# Minibinder substitutions against hydrogenase expression/formation protein

The target was a hydrogenase expression/formation protein from Pseudomonadota, possibly a single domain of it.

Target sequence: MIETTEAHAPLVQRLAREFGATWVDETSVADWSAGGGDRVVLLAGDPVRFPEGVDVAAVLPELMKSFPNRFRIAVVPRDSEDAVAKRYGSQRWPTLLFFRDGQYVTAIAGMQDWDVYLSGVAAALAMPPSRPPTIGIPVVSQTGGSSCH

Starting binder sequence: MSEEDYVYRVRRGEWRGFEVIIDLFEDRRGRIKDYTFLYAIGKGRIYIIRLRDEEFEEFRRIYRSADDEDEAAREVFERLEDLALRRLEELER

All structures and outcomes here were computed rather than measured, with each predicted complex judged at its binding interface.

## Glu19→Gly

Binding with Glu19→Gly was predicted to worsen sharply. Glu19, on the binder's second strand, had formed a salt bridge with target Lys65 while lying near the like charge of target Glu62. With glycine, the binder could not be placed reliably. Losing the bridge may have mattered, and glycine's flexibility may also have loosened the strand. Glu19 was kept.

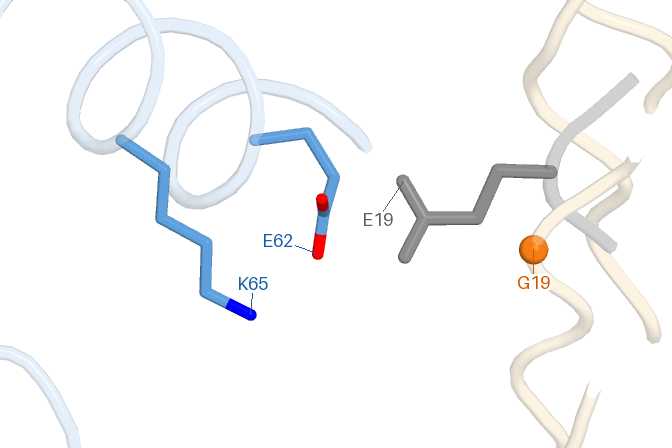
Glu19→Gly beside target Glu62 and Lys65, with the old side chain in gray, the new residue in orange and target residues in blue. Dashes in these pictures mark polar contacts in a single prediction; a bond that most other predictions lack is treated as absent in the text.

## Arg45→Glu

The Arg45→Glu candidate showed a large loss of predicted affinity. Arg45, on the binder's fourth strand, had only grazed target Asp113 and Trp114, too little contact to explain the result, and the new complex was uncertain. One possibility is that a negative charge was unwelcome near the acidic Asp113. The substitution was dropped.

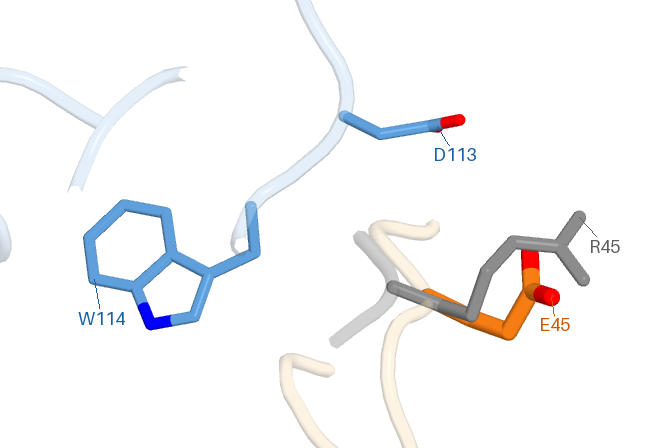
Arg45→Glu laid onto the earlier design's pose, with target Asp113 and Trp114.

## Arg50→Lys

Arg50→Lys was a large loss for modelled binding. Arg50, in a binder loop, had made a salt bridge with target Asp55, and the lysine candidate had no dependable bound arrangement. Lysine kept the positive charge, so the result suggests a need for arginine's longer reach or its guanidinium group, which can hydrogen-bond to both oxygens of a carboxylate. Arg50 stayed.

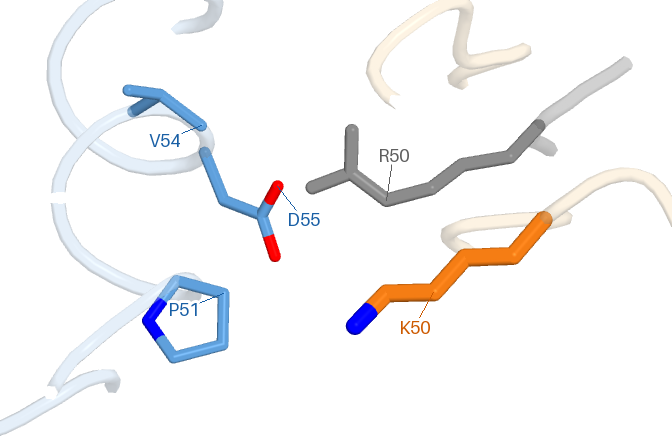
Arg50→Lys with target Pro51, Val54 and Asp55.

## Arg50→Gly

Predicted binding with Arg50→Gly fell steeply. The salt bridge to target Asp55 disappeared, and glycine made no lasting contact with the target in its place. The binder loop had probably lost an anchor, and the starting sequence remained the best design so far.

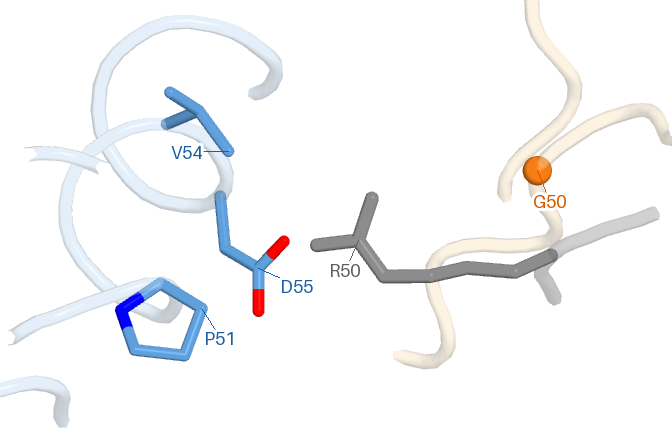
Arg50→Gly near target Pro51, Val54 and Asp55.

## Arg50→Ser

The Arg50→Ser candidate came out far lower in predicted affinity, and its position on the target was unresolved. Serine can donate a hydrogen bond, but it is short and uncharged, so it probably could not replace arginine's pairing with target Asp55. It was not carried forward.

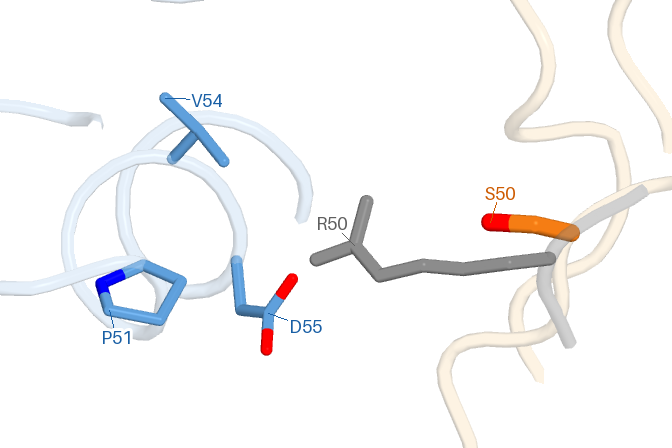
Arg50→Ser superimposed on the earlier design's pose, with target Pro51, Val54 and Asp55.

## Phe37→Asp

Phe37→Asp was a major setback for computed binding. Phe37, on the binder's third strand, had rested against target Leu11 and Ala58. No trustworthy complex emerged with aspartate. The likely cost was trading a ring that covered a nonpolar patch for a small charged group that is hard to strip of water. The substitution was discarded.

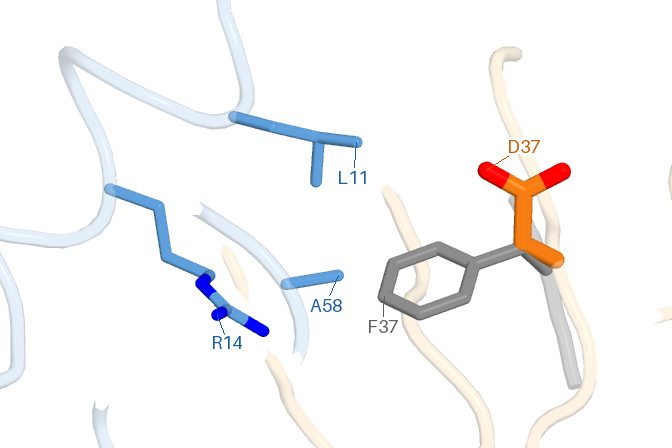
Phe37→Asp laid onto the earlier design's pose, with target Leu11, Arg14 and Ala58.

## Tyr8→Lys

Binding with Tyr8→Lys was expected to be much weaker. Tyr8, on the binder's first strand, had lain against target Arg14, Glu18 and Phe19. Lysine formed a salt bridge with Glu18, but gave up that packing and brought a positive charge close to Arg14. The new ion pair apparently could not make up for these costs, and Tyr8 was retained.

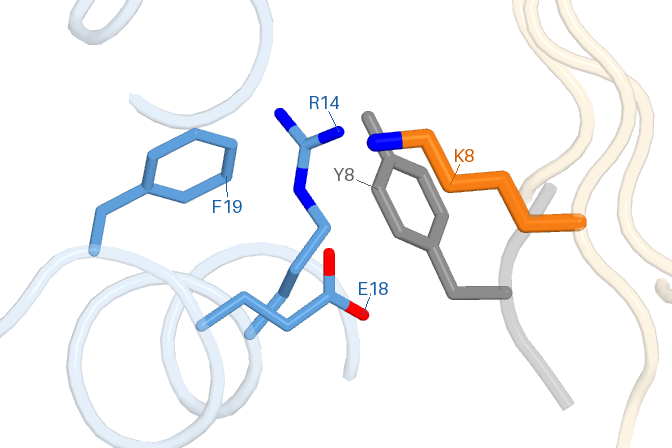
Tyr8→Lys with target Arg14, Glu18 and Phe19.

## Ile48→Phe

The Ile48→Phe candidate roughly matched the best design so far in predicted affinity. Ile48, on the binder's fourth strand, had touched target Asp55, and the larger ring also reached target Val59 and Met111. Elsewhere, binder Ile21, Phe37 and Tyr39 gained packing against target Glu62, Asp55 and Ala58, respectively, while binder Ile46 lost touch with Met111. The ring may partly have taken over its neighbour's role, and the added contacts brought no clear benefit. Ile48 stayed.

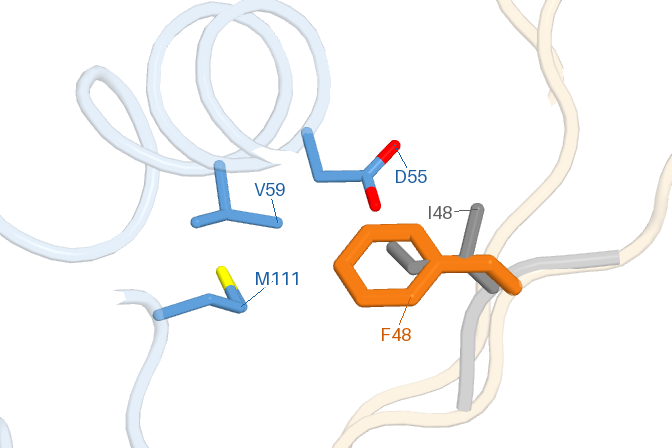
Ile48→Phe with target Asp55, Val59 and Met111.

## Arg50→Phe

Arg50→Phe was a heavy loss for predicted binding and left the binder's placement in doubt. Phenylalanine offered bulk but no way to form a salt bridge with target Asp55. Taken with lysine, glycine and serine, it suggested that this position needed arginine's charge and geometry together. Arg50 was again kept.

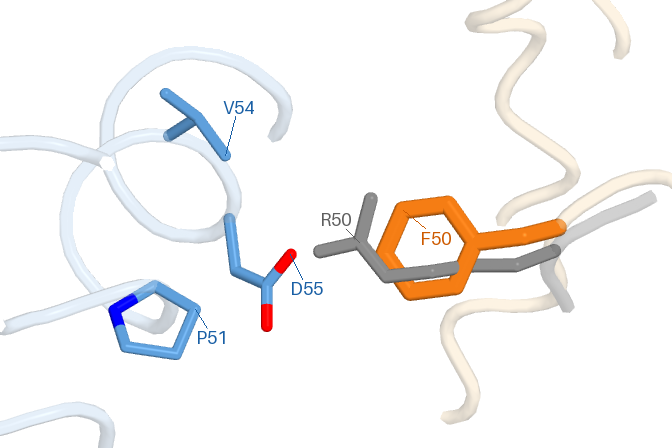
Arg50→Phe overlaid on the earlier design's pose, with target Pro51, Val54 and Asp55.

## Arg45→Lys

Modelled binding with Arg45→Lys held about level. Arginine had brushed target Asp113 and Trp114, whereas lysine brushed only Trp114. Set beside the glutamate result, this suggested that charge mattered more than exact shape at this binder position. The substitution was not adopted.

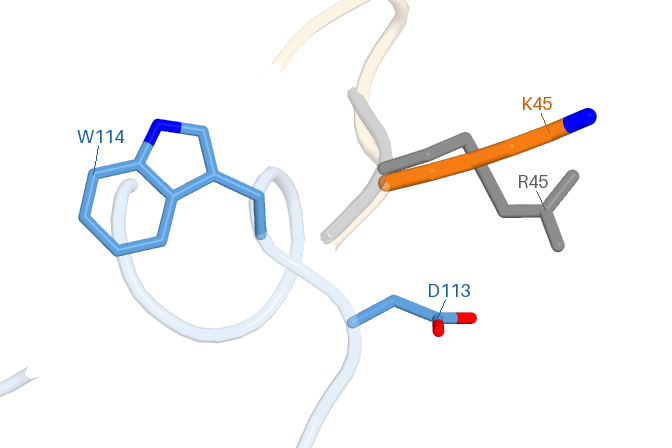
Arg45→Lys beside target Asp113 and Trp114.

## Tyr39→Met

The Tyr39→Met candidate gained predicted affinity. Tyr39, on the binder's third strand, had hydrogen-bonded to the backbone of target Ala58 and leaned on target Val59 and Glu62. Methionine gave up the hydrogen bond but packed directly against Ala58 while still meeting Val59 and Glu62. Its flexible, nonpolar chain may have fitted this surface better than a rigid ring. This candidate became the best design so far, and Met39 was carried forward.

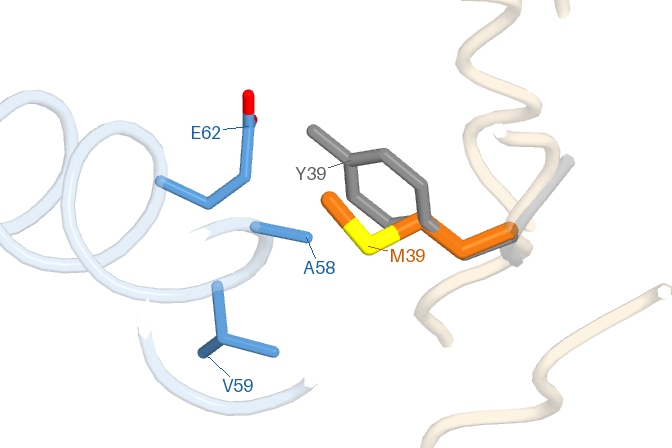
Tyr39→Met with target Ala58, Val59 and Glu62.

## Tyr35→Gln

Tyr35→Gln was a loss for computed binding relative to the Met39 design. Tyr35, in a binder loop, had sat against target Pro10, and glutamine touched both Pro10 and target Leu11. The wider reach did not explain the outcome, although an aromatic ring plausibly makes a better partner for proline than a polar amide does. Tyr35 was kept.

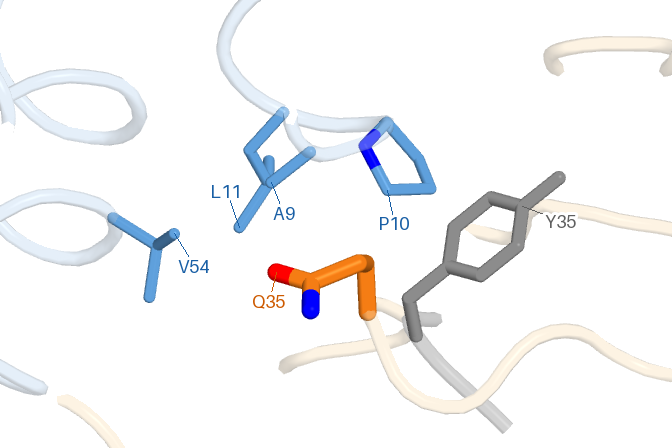
Tyr35→Gln with target Ala9, Pro10, Leu11 and Val54.

## Ile48→Glu

Binding with Ile48→Glu was predicted to deteriorate badly, and no convincing complex was found. Isoleucine had lain against target Asp55, so glutamate would probably have put two negative charges side by side. That reading also fits the tolerance of uncharged phenylalanine here. The substitution was set aside.

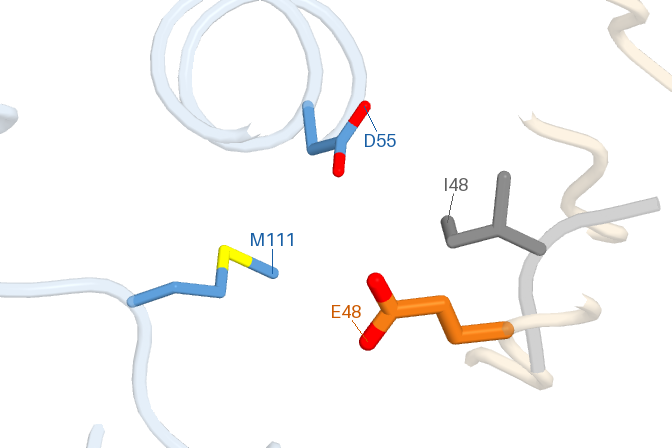
Ile48→Glu with target Asp55 and Met111.

## Ser2→Leu

The Ser2→Leu candidate left predicted affinity about the same. In the loop at the binder's N terminus, neither serine nor leucine made a persistent contact with the target, so the added hydrophobic surface presumably had nothing to engage. Ser2 remained.

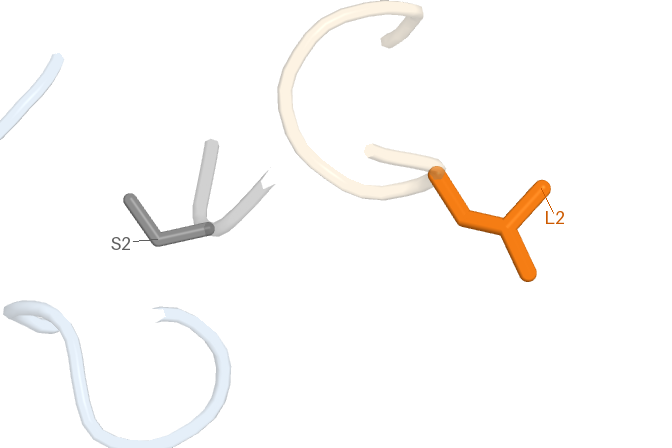
Ser2→Leu with the old binder laid onto the new pose and no target residue close enough to draw.

## Phe37→His

Phe37→His was a gain for predicted binding. In the best design so far, binder Phe37 had contacted target Leu11, Asp55 and Ala58. Histidine kept Leu11 and Ala58 but no longer met Asp55. Meanwhile, binder Tyr35 picked up target Leu11, and binder Ile48 picked up target Val59. Unlike aspartate, histidine preserved a flat, largely uncharged ring, and its smaller size may have let neighbouring side chains settle closer. His37 was carried forward.

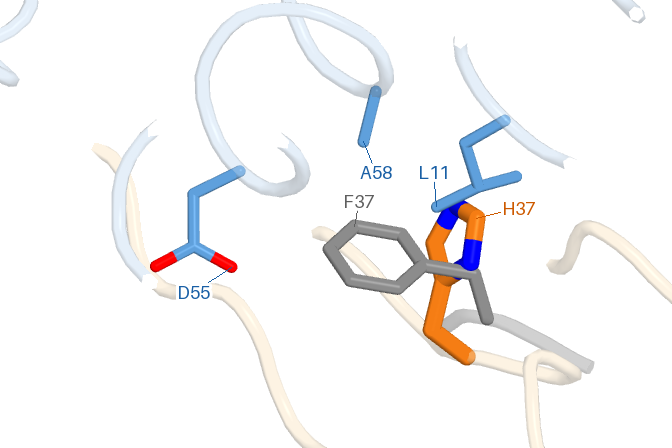
Phe37→His with target Leu11, Asp55 and Ala58.

## Phe37→His/Tyr39→Met

The best design overall carried Phe37→His/Tyr39→Met, both on the third strand. Its predicted binding was far better than that of the starting design, and its interface was modelled with confidence.

Final binder sequence: MSEEDYVYRVRRGEWRGFEVIIDLFEDRRGRIKDYTHLMAIGKGRIYIIRLRDEEFEEFRRIYRSADDEDEAAREVFERLEDLALRRLEELER

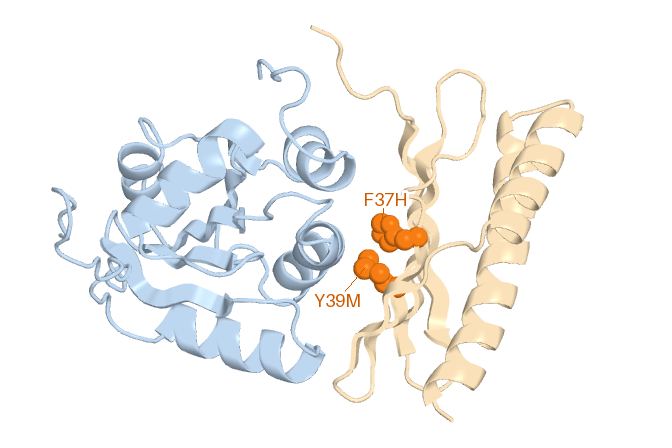
The whole final complex, with the target in pale blue, the binder in pale orange and the side chains from Phe37→His/Tyr39→Met as orange spheres.

## What the target wanted from a binder

The predictions favored a sheet presenting mostly uncharged side chains to target Leu11, Ala58 and Val59. They preferred a compact ring at binder position 37 and flexible methionine at 39, and accepted either isoleucine or phenylalanine at 48. They also favored aromatic rings at binder position 8, against target Arg14, Glu18 and Phe19, and at 35, against target Pro10.

Among the binder's charged residues, the predictions favored Arg50 paired with target Asp55, Glu19 paired with target Lys65, and either arginine or lysine at 45. The final model also had salt bridges from binder Arg12 and Asp23 to target Glu62 and Arg14, respectively. Binder Phe25 covered target Leu11 and Arg14, binder Ile41 and Ile46 met target Trp114, and binder Gly44 made backbone hydrogen bonds with target Trp114 and Asp115. These further positions were never varied, so their importance was untested.

The predictions argued against acidic side chains at binder positions 37, 45 and 48, glycine at 19, lysine at 8, glutamine at 35, and every tested replacement of Arg50, even lysine. A new salt bridge or extra contacts did not by themselves raise predicted affinity, which seemed to depend more on how well each side chain suited the surface opposite it.